Engineer: Which surface of the target does the binder cover?

Analyst: The target is a bacterial protein of the pyridoxamine 5'-phosphate oxidase family. The binder, a 71-residue minibinder, covers an alanine-rich helical stretch with its glycine-rich turn, plus neighbouring strands and loops. Every structure and outcome here is a computed prediction, untested by experiment.

Engineer: The target sequence is MDLERYFANATGTGLLATSNAEGEVNLAVYGKPHVLEEGLVAFGTGDRLTLANLRANPKAAYAYVEPGYRGVRLYLEKVREETDGPLLAEIRRGAEAAAGPGAGQAVKAVVVFRVVRSLALVGPGPARG

The starting binder is SNLSPEEEEEFMERGGELAQKIAPMLEKAKAEKGLKPFMPEFKAMVMKEFSDVPPELVEEGLEQLQEAQFQ

Here is the predicted structure of the unmutated complex.
């Protein structure tokens, strides 16, 4: 699936799942990822629990849910975190445009993920093992 | 913070319940006035609507909704 094309036109709600080193899970609402290059997506975040989890455990999952059971599940592994630089600046500008003055400063970091697996919203989970 | 871990969890949970009440206000304000969630006018509307709620809790609820607006 071409994720950049998919998210360009999709309208729905996204949830990012993270966990700490002990496997204690969290879900938080996250909008569409910024699709960088093949296999890489990024999220801007100011969410302290999400950041704390990803610093302890780089694995995540993201579900983007549309009406009618359409959508995607992304299985993710954090490859880097950026607290400065042009990608953070770009994401902050987008936040300001979408959410108003001050939204950019609320974005404290960019988390960049490798997309390990991309699945349709409905269907079996990823194969194990 | 002066709150115990249990009190912080309750505070965050109550903030989330307020965020759910604030969300339809945001959708209406966007549609009718072009307001965005970080605009001071929207914050003023929220603080006025929930003037009977401790302001730090209202601010937490608004902040949780604002965080959901990234990208």
């Amino acid at each position: 699936m071409d994720l950049e094309r998919y998210f360009a036109n999709a309208t729905g709600t996204g949830l990012l799942a993270t966990s700490n080193a002990e496997g204690e899970v969290n879900l938080a609402v996250y909008g569409k990822p910024h699709v960088l290059e093949e296999g890489l997506v990024a999220f801007g975040t100011g969410d302290r629990l999400t950041l704390a989890n990803l610093r302890a455990n780089p694995k995540a999952a993201y579900a983007y849910v549309e009406p009618g059971y359409r959508g995607v599940r992304l299985y993710l592994e954090k490859v880097r975190e950026e607290t400065d630089g042009p990608l953070l600046a770009e994401i902050r500008r987008g936040a300001e445009a979408a959410a108003g003055p001050g939204a950019g400063q609320a974005v404290k970091a960019v988390v960049v993920f490798r997309v390990v697996r991309s699945l349709a919203l409905v269907g079996p989970g990823p194969a194990r093992g | 913070s002066n709150l115990s871990p249990e009190e912080e969890e309750e505070f965050m949970e109550r903030g989330g319940e307020l965020a759910q009440k604030i969300a339809p206000m945001l959708e209406k304000a966007k549609a009718e006035k072009g307001l965005k969630p970080f605009m001071p006018e929207f914050k003023a509307m929220v603080m006025k609507e929930f003037s009977d709620v401790p302001p730090e809790l209202v601010e937490e609820g608004l902040e949780q909704l604002q965080e959901a607006q990234f990208q």

Where do they meet?

Analyst: The binder's K36, P37 and F38 form a loop lying against the target around A99. In the binder's third helix, A68 rests on target V29, F70 meets A106 and V107, and E67 sits near the like-charged D47. Changes always refer to the binder, and each step is made on the running best.

Engineer: How does K36R/M39D compare with the starting design?

Analyst: It probably outperforms it and becomes the running best. R36 keeps lysine's hydrogen bond to the backbone of target A97 and adds contact with A98, plausibly helped by its broader tip. D39, like the methionine, only grazes the target's turn, while binder Q71 gains a hydrogen bond to the target's D47 backbone. Neither change is tested alone.

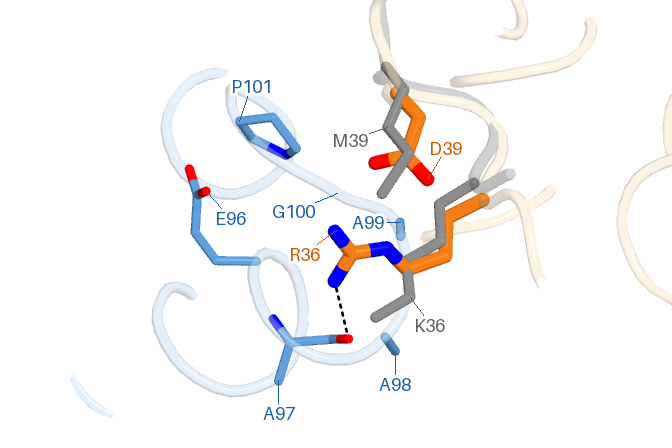
K36R/M39D beside target residues E96 to P101, with old side chains gray, new ones orange and target residues blue. These views use one predicted model apiece and draw its polar contacts as dashes; a bond that most other predictions lack is treated as absent in the text.

Engineer: Is P40A/A68D/F70L expected to enhance or reduce affinity?

Analyst: It is expected to reduce it sharply, with no reliable placement of the binder. The original P40 only brushes target P101, but A68D puts a charge by the target's nonpolar V29, and F70L removes a ring from beside A106 and V107. Either could matter.

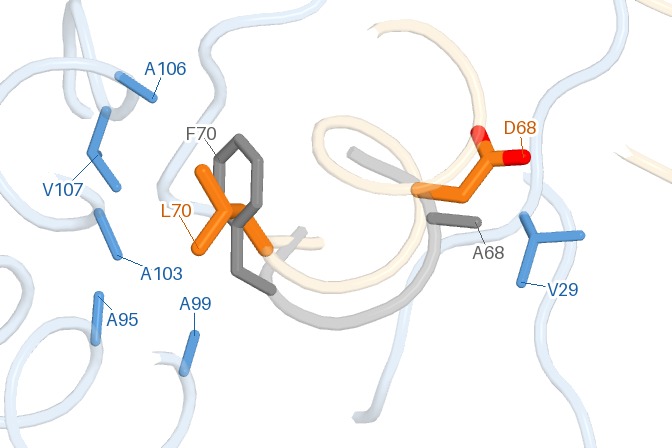
F70L and A68D with target V29, A99, A106 and V107.

Engineer: Is Q20M/R36K/E63K an upgrade?

Analyst: No, it is a predicted downgrade. Binder position 20 stays clear of the target. K36 gives up target A98, K63 brings a positive charge near target R48, and binder Q71 loses its hydrogen bond to Y30. Repulsion and lost contact may both contribute.

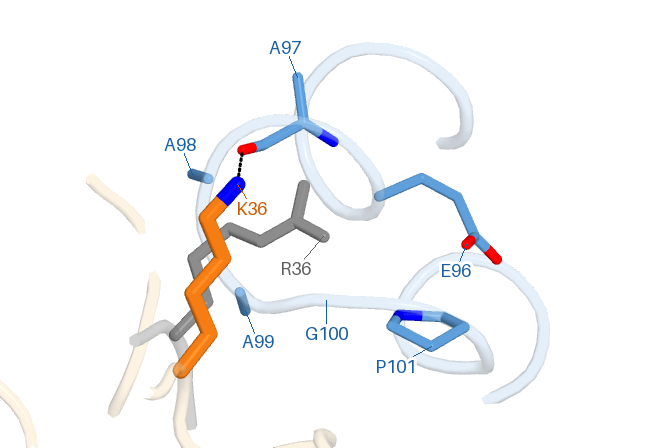
R36K beside target A97, A98, A99 and G100.

Engineer: What does F38I/D39E/F70V do to affinity?

Analyst: It lowers predicted affinity greatly, leaving the binding arrangement uncertain. In the running best, F38 makes a backbone hydrogen bond with target A99 and lies across G100, G102 and A103, while F70 covers A106 and V107. Shorter, branched side chains may cover these surfaces poorly. D39 has little contact to lose, but no change is isolated.

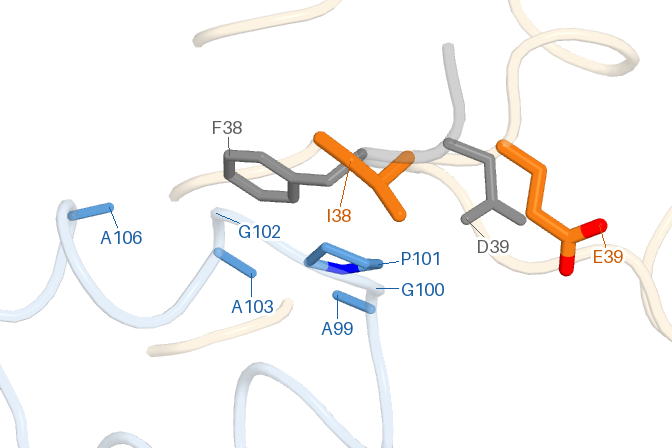
F38I and D39E with target A99 to A103 and A106.

Engineer: Does D39A/A68K bind more tightly or more loosely?

Analyst: Far more loosely, by prediction, and the binder finds no dependable position. D39 only skims the target's turn, whereas A68 sits against target V29, so I suspect the long, charged lysine more.

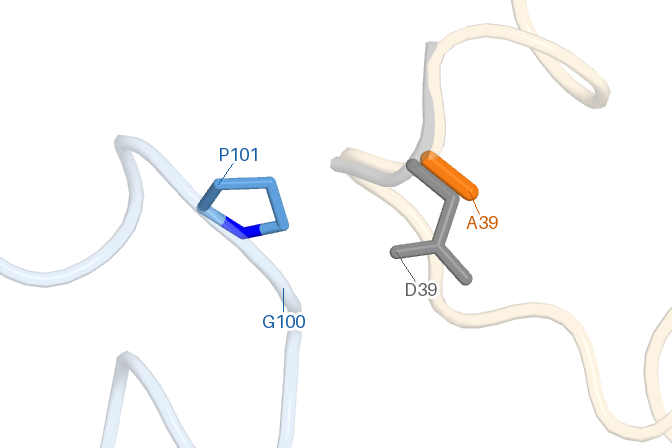
D39A near target G100 and P101, with the variant laid onto the earlier design's pose.

Engineer: How does M12E/Q66F/Q71F measure up?

Analyst: It probably outperforms the running best by a wide margin and replaces it. Binder positions 12 and 66 go from having no lasting contact to a salt bridge from E12 to target R48 and a ring at F66 against A95, A99, A103 and A106. Such small target side chains leave room for an aromatic group.

F71 trades glutamine's hydrogen bonds for nonpolar contact with target Y30, G44, T45, G46 and V107, keeping the backbone bond to G31. Binder E60 and E67 also pair with R48, and E63 reaches A106, although F70 leaves A106 and V107 and F38 loses some contact with A99.

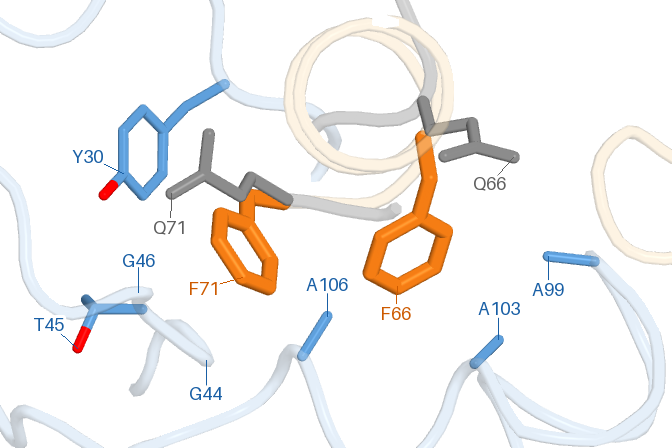
Q71F and Q66F with target Y30, G44, T45, G46, A99, A103 and A106.

Engineer: Should A68K alone enhance or reduce affinity?

Analyst: A large reduction is expected. Alanine fits against target V29, but lysine hardly meets it. Binder R36 also loses target A98, and F70 loses I91 and G94. This position seems to need something small and uncharged, which fits both earlier combinations that put a charge there.

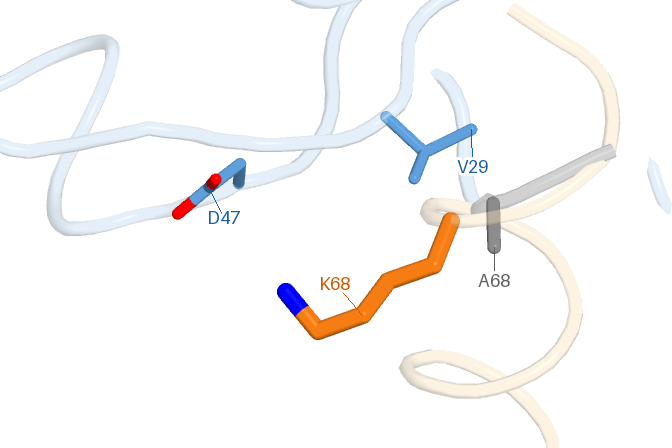
A68K with target V29 and D47.

Engineer: Would Q69M be an upgrade?

Analyst: Yes, a predicted upgrade, and it carries forward. Neither side chain contacts the target consistently, so direct contacts don't explain it. The neighbouring binder F70 shifts from target I91, G94 and A95 toward A99, suggesting an indirect effect.

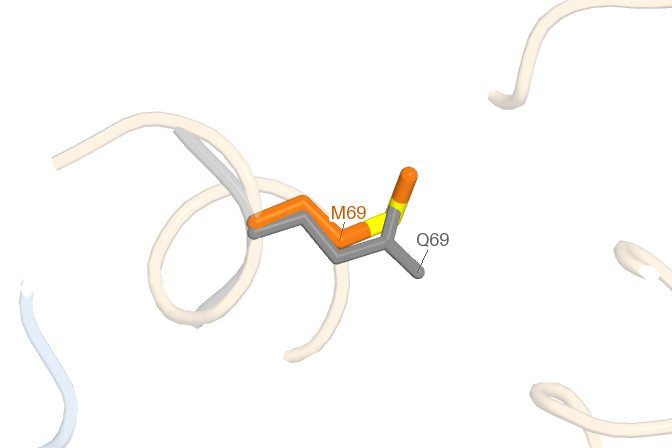
Q69M, with no target residue close enough to be drawn.

Engineer: What happens to affinity with F38L/F66D?

Analyst: Predicted affinity falls steeply, and no trustworthy complex emerges. Leucine replaces the ring over the target's G100 to A103, and aspartate puts a charge where F66 meets the target's alanines and V107. Burying that charge would likely be costly, though the two changes cannot be separated.

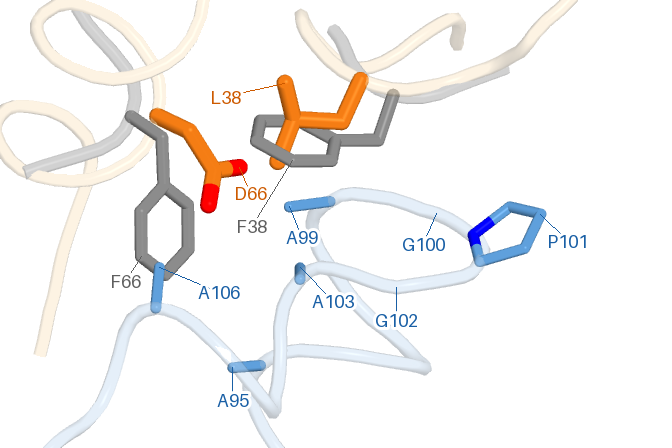
F66D and F38L with target A95, A99, G100, A103 and A106, with the variant laid onto the earlier design's pose.

Engineer: Is binding tighter or looser with P37A/F66K/F71Q?

Analyst: It is modelled as much looser, with no credible docking position. A37 replaces a proline resting on target A99, K66 brings charge to the alanine patch, and Q71 removes the ring beside target Y30. Several nonpolar contacts are disturbed at once, so the blame is unresolved.

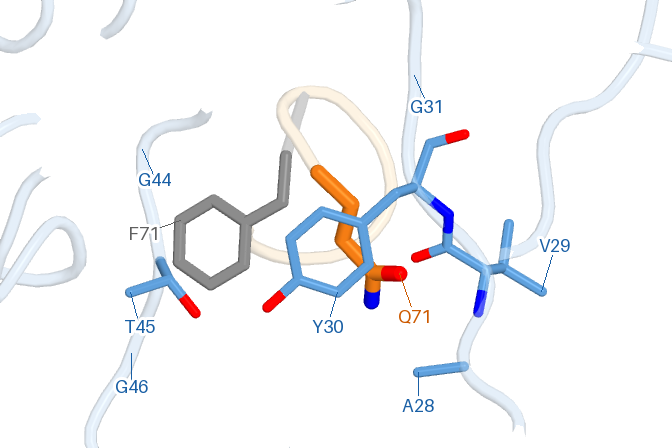
F71Q with target Y30, G31, G44, T45 and G46, with the variant laid onto the earlier design's pose.

Engineer: How does F71Q fare by itself?

Analyst: It probably underperforms the running best. Glutamine retains target Y30, T45 and the G31 backbone bond, and hydrogen-bonds to the backbones of G46 and A106, but loses G44 and V107. The ring's wider coverage seems worth more than those polar bonds.

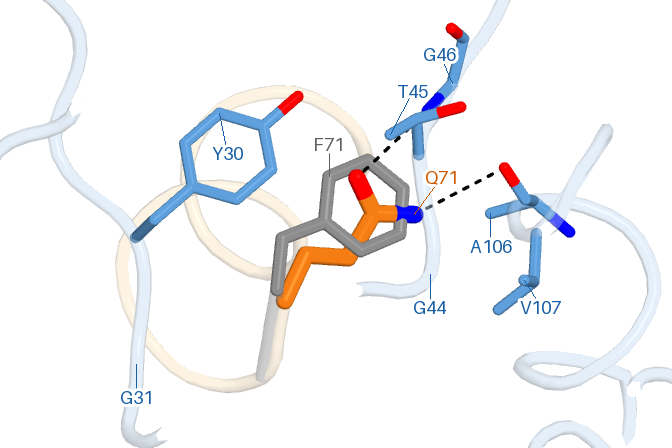
F71Q with target Y30, G31, G44, T45, G46, A106 and V107.

Engineer: Do you expect R36Q/P37E/F66Y to enhance or reduce affinity?

Analyst: I expect a severe reduction, with the binder's placement unresolved. Q36 replaces the arginine that bonds to target A97, E37 puts charge by A99, and Y66 adds a hydroxyl at a nonpolar patch. Any of these could hurt, so tyrosine cannot be judged on its own.

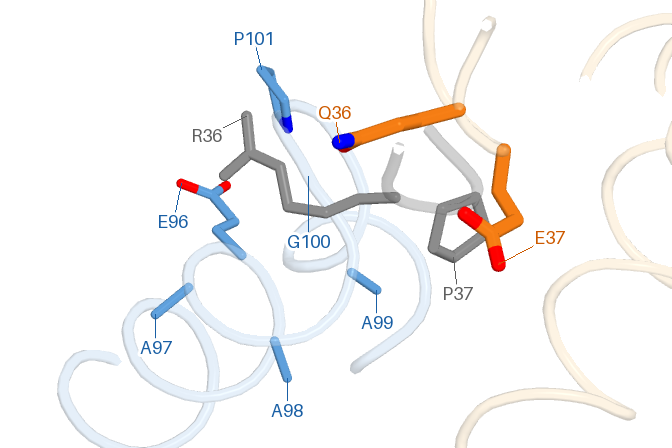
R36Q and P37E beside target A97, A98, A99 and G100.

Engineer: Does E63A count as an upgrade?

Analyst: No, it is a predicted sideways move, and E63 stays. Glutamate leans on target A106, whereas alanine only brushes R48. That A106 contact appears dispensable.

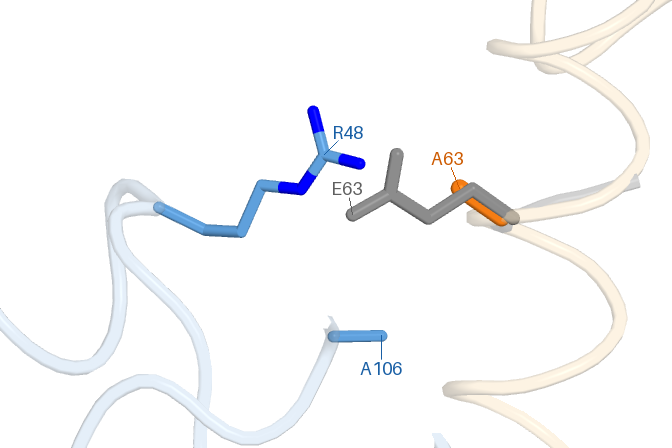
E63A with target R48 and A106.

Engineer: What is the effect of R36E/P37Q/E63V on affinity?

Analyst: It lowers predicted affinity substantially. E36 retains target A99 but loses A98, G100 and the bond to A97, which fits glutamate's inability to donate a hydrogen bond to a backbone carbonyl. Q37 still meets A99, V63 skims R48 and A106, and binder F38 swaps G102 for A99. Since position 63 tolerates alanine, the loop changes are the likelier cause.

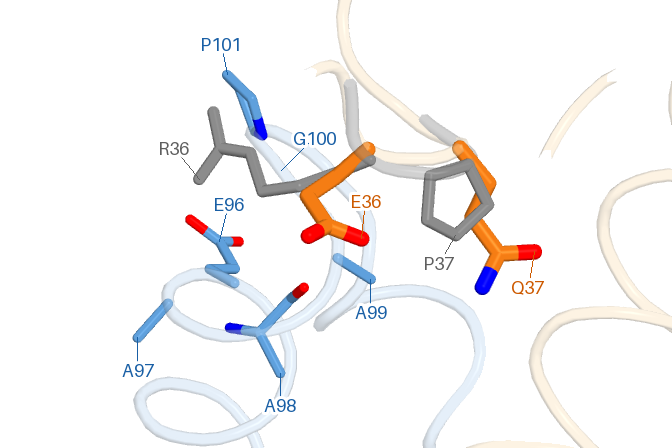
R36E and P37Q beside target A97, A98, A99 and G100.

Engineer: Does F66A/F71Q tighten or loosen binding?

Analyst: It loosens predicted binding. A66 leaves the target's alanine patch, apart from a faint touch on A99, and Q71 keeps only Y30 and the G31 backbone bond. Binder F70 moves from A98 toward A95 and V107, perhaps partly filling the gap. F71Q alone is also a loss, so the cost of F66A is unclear.

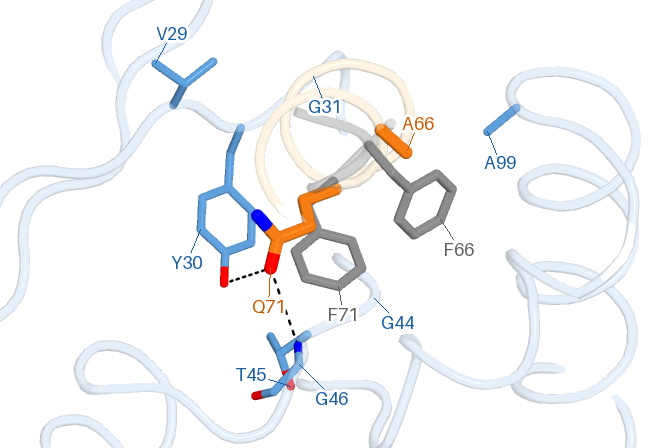
F71Q and F66A with target Y30, G31, T45 and A99.

Engineer: How does E67D/F70H compare with the running best?

Analyst: It probably underperforms badly, and the binder shifts. The shorter D67 loses the salt bridge to target R48, as do binder E12 and E60. H70 leaves A98 and A99 for the target's V29, Y30 and D47, taking up a backbone bond with G31, while F71 moves to A95 and A99. Either change might trigger the rearrangement.

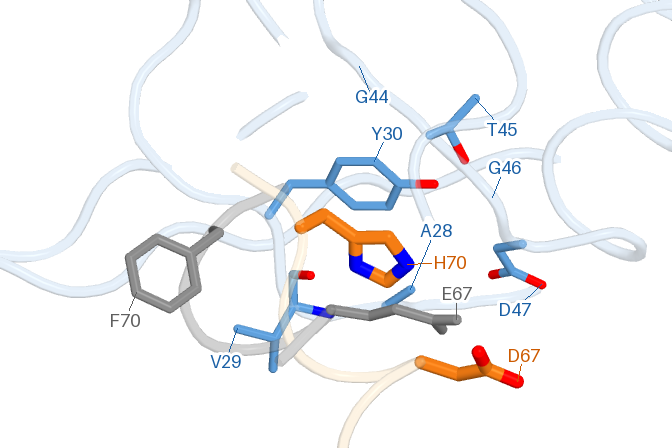
F70H and E67D with target V29, Y30, T45 and D47.

Engineer: Is E9R/P37I/E60D likely to enhance or reduce affinity?

Analyst: It is expected to enhance it, and becomes the running best. Binder position 9 stays off the target, I37 rests on target A99 as proline does, and D60 preserves the salt bridge to R48. Binder Q64 gains contact with R48, but the contacts say little about which change helps.

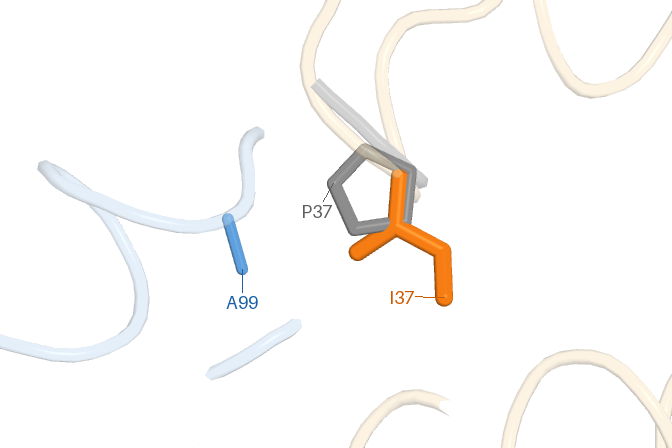
P37I beside target A99.

Engineer: Is R36I/E63D an upgrade?

Analyst: No, it is a large predicted downgrade. Isoleucine keeps target A99 but has no side-chain donor for A97, and loses A98 and G100. D63 leaves A106 and scarcely reaches R48, while binder F38 loses G102 and F71 gains A106. Losing the arginine is the likelier cause, though it is not isolated.

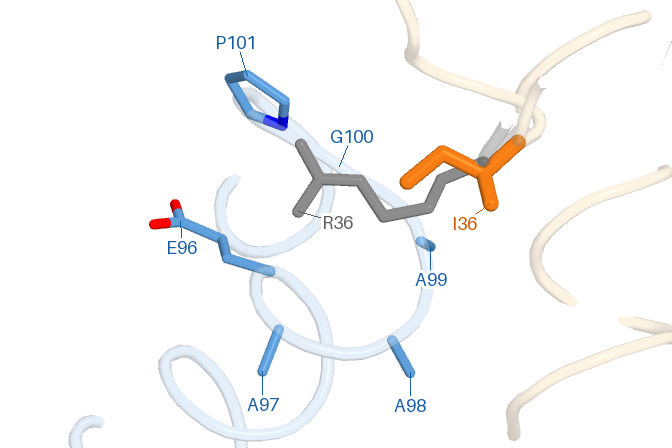
R36I beside target A97, A98, A99 and G100.

Engineer: Which design is best overall?

Analyst: The one completed by E9R/P37I/E60D, which also carries K36R/M39D, M12E/Q66F/Q71F and Q69M. It is predicted to bind far better than the start, with a confidently modelled interface.

Its sequence is SNLSPEEEREFEERGGELAQKIAPMLEKAKAEKGLRIFDPEFKAMVMKEFSDVPPELVEDGLEQLFEAMFF

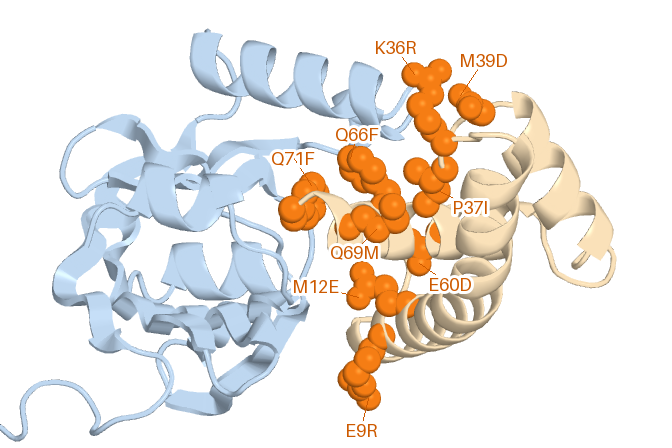
The whole final complex, with the target pale blue, the binder pale orange and side chains that differ from the start as orange spheres.

Engineer: What does this target want from a binder?

Analyst: The predictions favor aromatic cover over its small residues: binder F38 on the glycine-rich turn, F66 and F70 on the alanine-rich stretch, and F71 beside target Y30 and G44 to G46. Only F71 is tested alone. Backbone hydrogen bonds tie F38 to target A99 and F71 to G31.

They also favor binder R36 reaching the target's A97 backbone, a nonpolar residue at 37, a small alanine at 68 against target V29, and acidic residues at 12, 60 and 67 around target R48. Methionine at binder position 69 seems to help indirectly, and 63 tolerates alanine.

Avoid lysine at 68 above all. On evidence from combined changes, also avoid replacing R36, removing the aromatic rings, putting charge against the target's nonpolar patches, or bringing positive charge near its R48.